Side-chain swaps in an antibody Fv against a Sphingopyxis NIL domain-containing protein

Target sequence: MTRQFRIVAYPDPQTLPRIIGVFAQRSLIPATLAARLCDGMVQIEVGFDDLDPATAAIVTAKLHEAVLVASARCDVIENAEDGCGAPATPTAAAA

Starting Fv: VH: QVQLQQSGAELVRPGTSVKVSCKASGYSFSLFDMEWIKQRPGQGLEWIGVIRPAADTINYNEKFRVKATLTADKSSSTAYMQLSSLTSDDSAVYFCARVGFNYWGQGTLVTVSA VL: DIVMTQAAPSVPVTPGESVSISCRSSKSLEDDDGYTMLFWFLQRPGQSPQVLIYRVSRRASGVPDRFSGSGSGTAFTLRISRVEAEDVGVYYCMQLNKKSGTFGSGTRLEIK

Folding the sequences together gives this model.
């Protein structure tokens, strides 16, 4: 069950540390993490391959409480590739 | 490419209701909250409230909590504001703006006239 | 509720000179984490408002560096250096905290 948090936040040097801290405080390790500054706001996506619904709801509520977070939601993604596509078989380095 | 297109001007009678639309394009509608702002002719701006389409959560300015009803239709990427029990004090231009305020609709003039 | 006051309803300025526009709040705008959600907007005649400054002093994308914001607590200032004709319009401050927002009354910038 893949879950993806989608977060819109105000640009600030503390934006990413504060948001990542919400997950860290619950000992959650993201499978994926992406952020970009777009249209004057920071858009952040944090993915998990296996996260229970109750924890997802708690984290979403905590994200909504952060003053630098303008909006946040968590989507359930079915049939999506996992947050880390099947690892490519390591290719031996060229000689 | 982000665009907020609001519905056209409305001329309405006191005691009736009106519904203003704000159609979004060029971005993921349900990801961004939508703000609504009132501006009476020749006057300043008043914040009406904000709707979070993803969570169906709405925060109103208490002054507008009875007057305004905010809704959103994710399938059409459109936010709506309905004003009820109209009086002359409701005559104004109403704007929608995406959270962060980098993008605004063009405004919808509502005129309440007997 | 927080009241936002812009004491000057208009400010005249000579092109090329600098001007400051003041905004005061009835309560401190600093939140528990030390952040202040104070915005400045410009509304040119016949246009929708546009954001100039967010979080007291950070310029929005595309806003010239001749616009700067400052302040803390209950007193805030927008400074416009080297004023140009395109700067004509009404300037509003706004606080937005925990989904509650209040605009100031606006200050019209007039070119002499």
């Amino acid at each position: 069950m893949t879950r993806q948090f989608r977060i819109v936040a105000y640009p600030d040097p503390q934006t990413l540390p504060r948001i990542i801290g919400v997950f860290a405080q619950r000992s959650l390790i993201p499978a994926t993490l992406a952020a970009r500054l777009c249209d004057g706001m920071v858009q952040i996506e944090v993915g998990f391959d296996d996260l229970d619904p109750a924890t997802a709801a708690i984290v979403t509520a905590k994200l909504h409480e952060a003053v630098l977070v303008a909006s946040a939601r968590c989507d359930v993604i079915e049939n999506a590739e996992d947050g880390c596509g099947a690892p490519a078989t390591p290719t031996a380095a060229a000689a | 490419q982000v665009q907020l297109q609001q519905s056209g001007a409305e001329l309405v009678r006191p005691g009736t209701s009106v519904k203003v639309s704000c159609k979004a394009s060029g971005y993921s509608f349900s990801l961004f909250d939508m703000e609504w702002i009132k501006q009476r002719p020749g006057q300043g701006l008043e914040w009406i409230g904000v709707i979070r389409p993803a969570a169906d959560t709405i925060n109103y300015n208490e002054k507008f909590r009875v007057k305004a009803t905010l809704t959103a239709d994710k399938s059409s990427s459109t936010a709506y504001m309905q004003l009820s029990s109209l009086t002359s004090d409701d005559s104004a231009v109403y704007f929608c703006a995406r959270v962060g305020f980098n993008y605004w609709g063009q405004g919808t003039l509502v005129t309440v006239s007997a | 509720d927080i009241v936002m006051t812009q004491a000057a309803p208009s400010v005249p300025v000579t092109p090329g000179e600098s001007v400051s526009i003041s905004c005061r709040s009835s309560k401190s705008l600093e939140d528990d984490d030390g952040y202040t959600m104070l915005f400045w907007f410009l509304q040119r005649p016949g246009q929708s408002p546009q954001v100039l400054i967010y979080r007291v002093s950070r310029r929005a994308s595309g806003v010239p560096d001749r616009f700067s914001g400052s302040g803390s607590g209950t007193a805030f200032t927008l400074r416009i250096s080297r004023v140009e004709a395109e700067d004509v319009g009404v300037y509003y401050c706004m606080q937005l905290n925990k989904k509650s927002g209040t605009f100031g009354s606006g200050t019209r910038l007039e070119i002499k």

The site spans target strands (Arg6, Val8, Gln43, Ala70 to Arg73), loops (Tyr10 to Pro13, Asp39, Ala66 to Val69) and helices (Arg18, His64). The heavy chain covers the strands and target Asp39, while the light chain meets the other loops and target Arg18. Numbering is sequential along each chain. All structures and binding changes here come from computation, not experiment. Each mutant is compared with the template, the best design so far.

1. Heavy-chain Ser28 to Asp has a large positive predicted effect and gives the new template. Serine makes no lasting contact, whereas aspartate forms salt bridges with target Arg6 and Arg73. Matching this positive patch apparently outweighs a lost hydrogen bond between heavy-chain Arg52 and target His64.

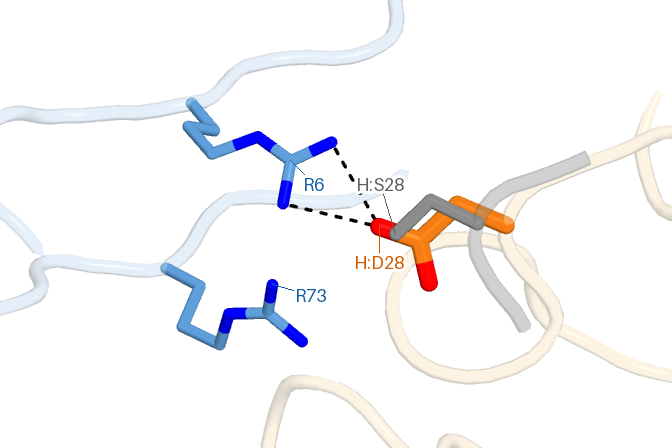
Heavy-chain Ser28 to Asp beside target Arg6 and Arg73, with the old side chain gray, the new one orange and target residues blue. The close-ups each come from a single predicted structure, whose polar contacts are dashed; the text goes by what most predictions agree on, which may be fewer bonds.

2. Heavy-chain Phe32 to Tyr is expected to hurt, so phenylalanine stays. Both rings rest against target Val8, but tyrosine trades packing on target Gln43 for a hydrogen bond. That bond may not repay stripping water from the hydroxyl, even with contacts gained elsewhere.

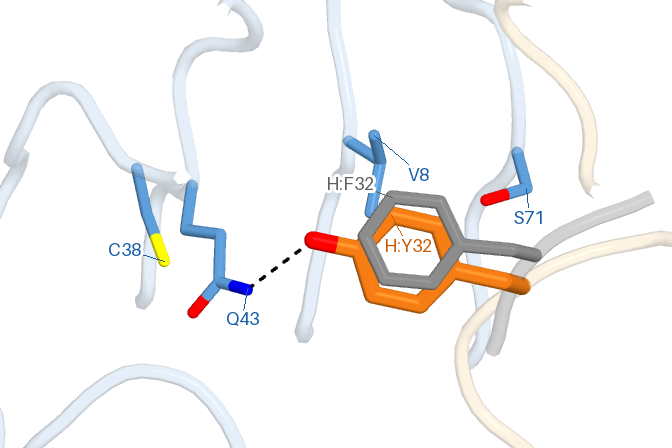
Heavy-chain Phe32 to Tyr with target Val8, Cys38, Gln43 and Ser71.

3. Heavy-chain Asn102 to His outperforms the template in silico and is carried forward. Asparagine hydrogen-bonds to the backbone of target Asp39, while histidine only grazes that residue. The contacts do not explain the gain.

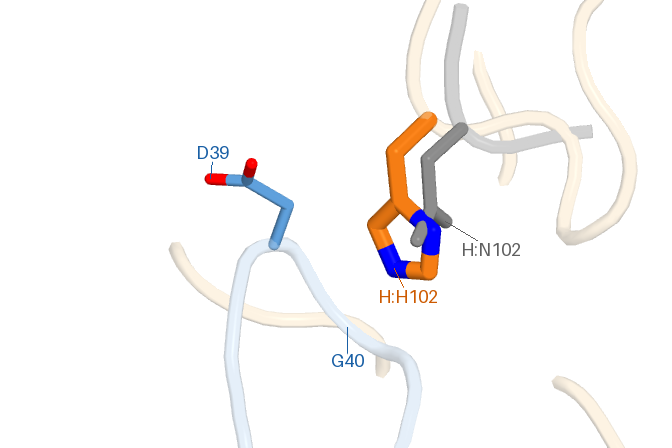
Heavy-chain Asn102 to His near target Asp39 and Gly40.

4. Heavy-chain Leu31 to Gln with heavy-chain His102 to Glu is predicted to be strongly deleterious. Glutamine keeps leucine's contacts with target Arg6, Val8 and Ser71 and adds a hydrogen bond to the Arg6 backbone, but brings a polar group against valine. Glutamate lies against target Gly40, where neighboring Asp39 could repel it. Either swap may be responsible, and both are dropped.

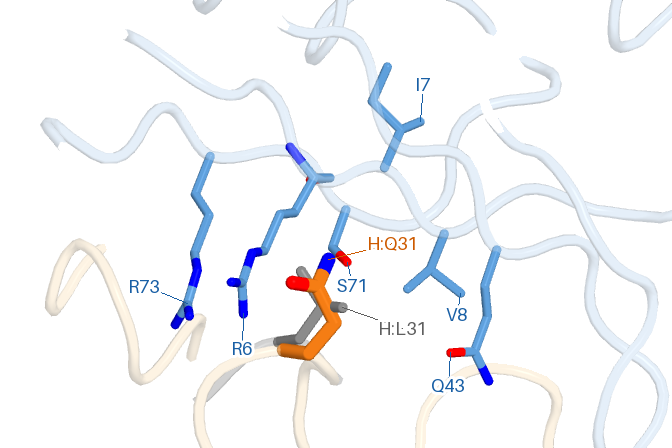
Heavy-chain Leu31 to Gln among target Arg6, Val8, Gln43, Ser71 and Arg73.

5. Light-chain Arg58 to Ser is predicted to be neutral, leaving the template unchanged. A salt bridge to target Asp12 disappears, but light-chain Tyr35 gains a hydrogen bond to that aspartate, perhaps compensating.

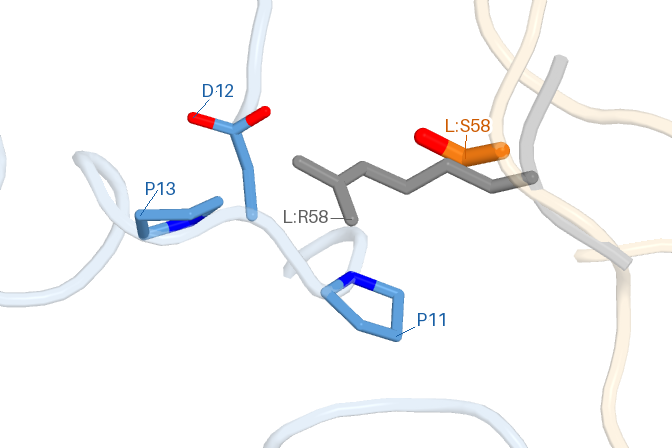
Light-chain Arg58 to Ser beside target Pro11, Asp12 and Pro13.

6. Light-chain Tyr35 to Ile performs like the template in silico and is not kept. Isoleucine covers the same target residues, Arg18, Val67 and Leu68, suggesting that a nonpolar surface serves here without a ring or hydroxyl.

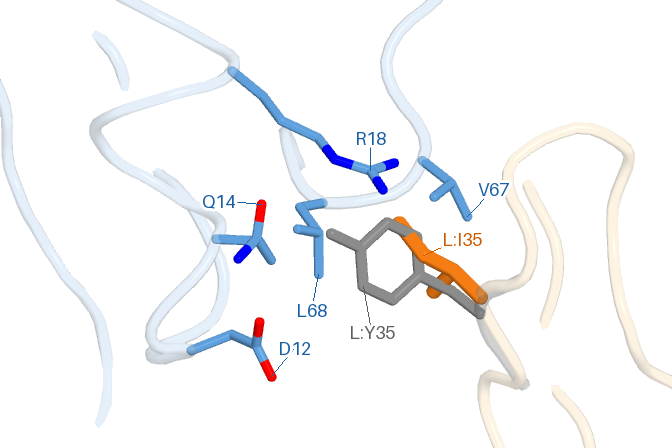
Light-chain Tyr35 to Ile with target Arg18, Val67 and Leu68.

7. Heavy-chain Phe32 to Leu plus heavy-chain Arg52 to Leu is predicted to destabilize the complex greatly, and the template stands. Leucine at 32 still meets target Val8 and Gln43, and position 52 has little contact before or after. However, heavy-chain Asp28 and Leu31 both lose target Arg6, and Leu31 loses its backbone hydrogen bond to target Ser71. The pair may unseat the first heavy-chain loop.

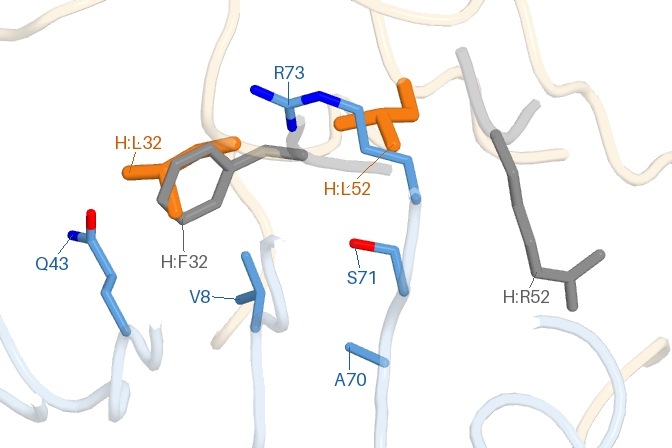
Heavy-chain Phe32 to Leu and Arg52 to Leu near target Val8, Gln43, Ala70, Ser71 and Arg73.

8. Heavy-chain Tyr103 to Leu is expected neither to help nor to hurt, so tyrosine remains. Its hydrogen bond and packing with target Asp39 vanish without replacement, implying that they contribute little.

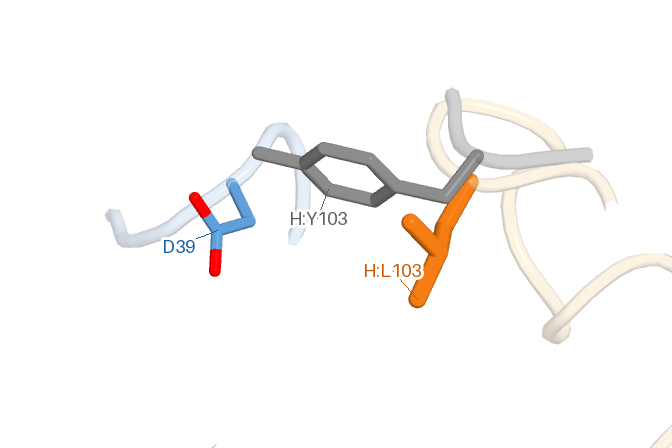
Heavy-chain Tyr103 to Leu beside target Asp39.

9. For heavy-chain Ala54 to Ser, the predicted effect is negative, and alanine stays. Both residues sit against target Arg73, and the hydroxyl finds no target partner. Contacts are gained elsewhere, so the cause is unclear.

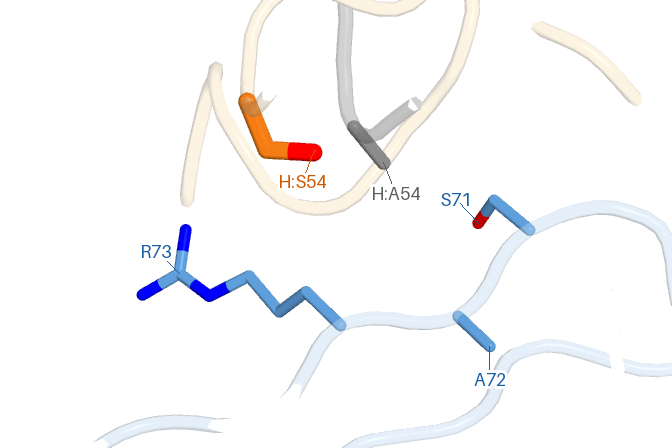
Heavy-chain Ala54 to Ser near target Ser71, Ala72 and Arg73.

10. Heavy-chain Ala55 to Ile with light-chain Asp33 to Phe underperforms in silico and is discarded. Isoleucine touches target His64, as alanine does. Phenylalanine leans on target Arg18, which aspartate only brushes, but removes a negative charge near it. Added bulk or lost charge could account for the result.

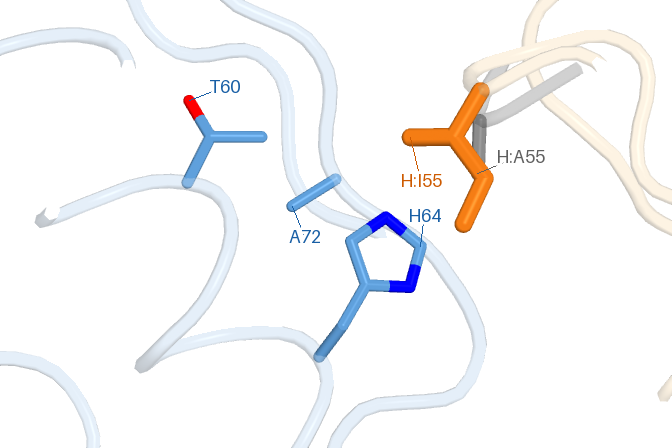
Heavy-chain Ala55 to Ile with target Thr60, His64 and Ala72.

11. Heavy-chain Leu31 to Ile has no appreciable predicted effect, so leucine is retained. The backbone hydrogen bond to target Ser71 goes, but packing against target Arg6 and Val8 persists. An aliphatic side chain of equal size seems sufficient.

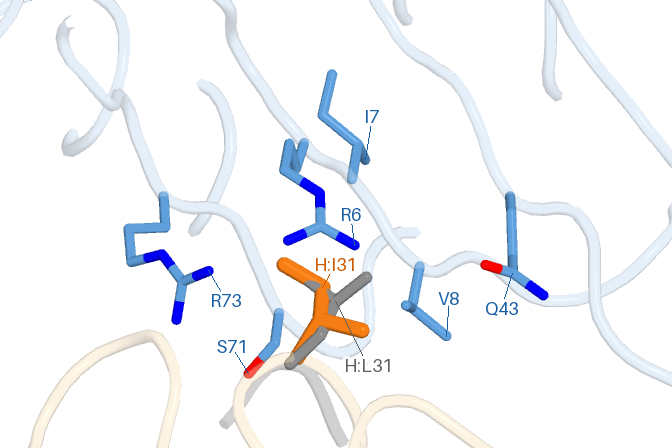
Heavy-chain Leu31 to Ile among target Arg6, Val8, Gln43, Ser71 and Arg73.

12. Heavy-chain Phe32 to Leu together with light-chain Tyr54 to Asn is expected to hurt, and neither is adopted. Leucine holds target Val8 but loses Gln43, and asparagine gives up the framework tyrosine's packing on target Pro11. Losing either ring could explain the decline.

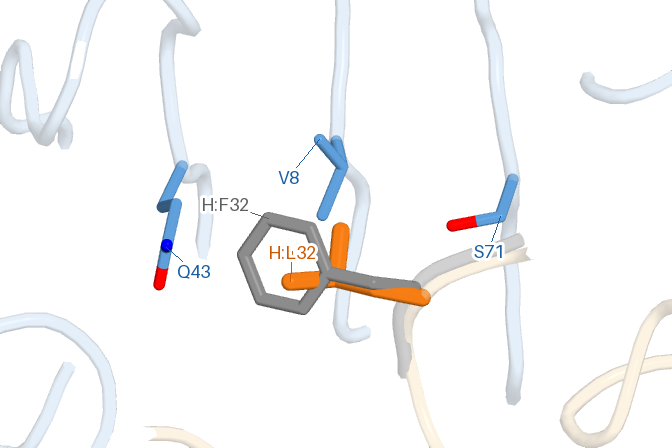
Heavy-chain Phe32 to Leu with target Val8, Gln43 and Ser71.

13. Heavy-chain Asp28 to Ser with heavy-chain Leu31 to Gly falls far below the template in silico and is set aside. Serine loses the salt bridge to target Arg6, undoing the first mutant's beneficial swap. Glycine, lacking a side chain, gives up leucine's packing on target Arg6 and Val8, and the Ser71 hydrogen bond also goes. Its own share of the loss is unresolved.

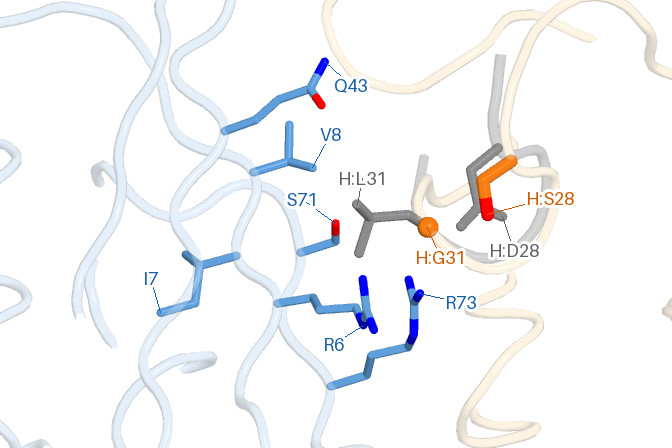
Heavy-chain Asp28 to Ser and Leu31 to Gly near target Arg6, Val8, Ser71 and Arg73.

14. Heavy-chain Asp33 to Asn with light-chain Asp33 to Glu is predicted to be beneficial, and both enter the template. Each aspartate makes only marginal contact. Asparagine, whose amide can donate a hydrogen bond, engages the backbone of target Ala70. The longer glutamate forms a salt bridge with target Arg18, packs against target Ala66 and Val67, and hydrogen-bonds to the Val67 backbone. Either or both may supply the gain.

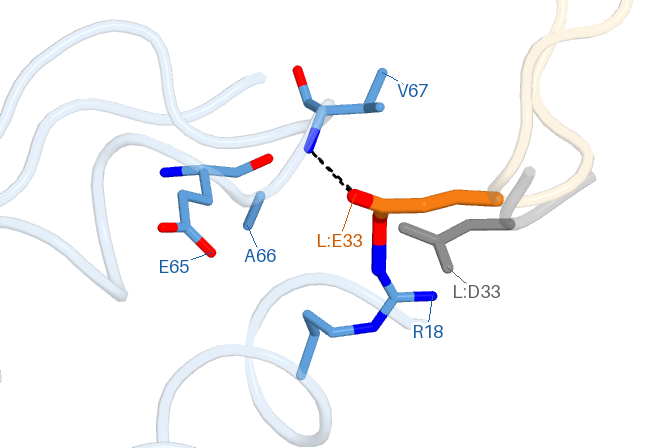
Light-chain Asp33 to Glu with target Arg18, Glu65, Ala66 and Val67.

15. Heavy-chain Leu31 to Phe is predicted to destabilize the complex severely, so leucine stays. The ring keeps target Arg6 but leaves Val8 for Arg73. That arginine loses its salt bridge with heavy-chain Asp28 and lies near the like-charged heavy-chain Lys74. Phenylalanine is probably too bulky for leucine's place.

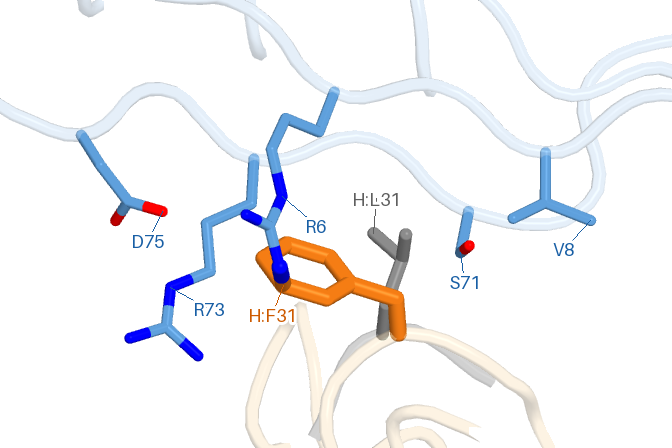
Heavy-chain Leu31 to Phe among target Arg6, Val8, Ser71, Arg73 and Asp75.

The best design carries heavy-chain Asp28, Asn33 and His102 and light-chain Glu33. It far outperforms the starting Fv in silico, with a confidently modelled interface.

Final Fv: VH: QVQLQQSGAELVRPGTSVKVSCKASGYDFSLFNMEWIKQRPGQGLEWIGVIRPAADTINYNEKFRVKATLTADKSSSTAYMQLSSLTSDDSAVYFCARVGFHYWGQGTLVTVSA VL: DIVMTQAAPSVPVTPGESVSISCRSSKSLEDDEGYTMLFWFLQRPGQSPQVLIYRVSRRASGVPDRFSGSGSGTAFTLRISRVEAEDVGVYYCMQLNKKSGTFGSGTRLEIK

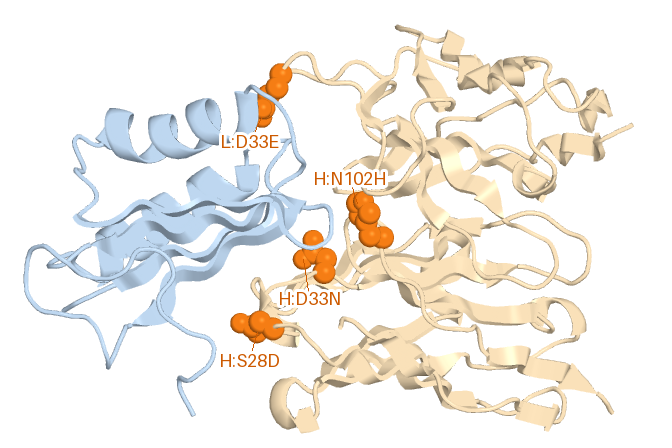
The final complex, with the target pale blue, the Fv pale orange and side chains that differ from the start as orange spheres.

Against this target, the predictions most clearly favor an acid at heavy-chain 28, bridging target Arg6 and Arg73. Beside it, they favor a medium aliphatic residue at heavy-chain 31 and phenylalanine at 32, both covering target Val8. Histidine is preferred to asparagine at heavy-chain 102. Heavy-chain Asn33 and light-chain Glu33 are favored as a pair, reaching the target's Ala70 backbone and Arg18. Light-chain 35 accepts tyrosine or isoleucine over target Val67 and Leu68, while light-chain Arg58 and heavy-chain Tyr103 each appear replaceable.

The predictions disfavor phenylalanine at heavy-chain 31, tyrosine at 32 and serine at 54. Glutamine or glycine at heavy-chain 31, leucine at 32 and glutamate at 102 are also suspect, though only from double mutants.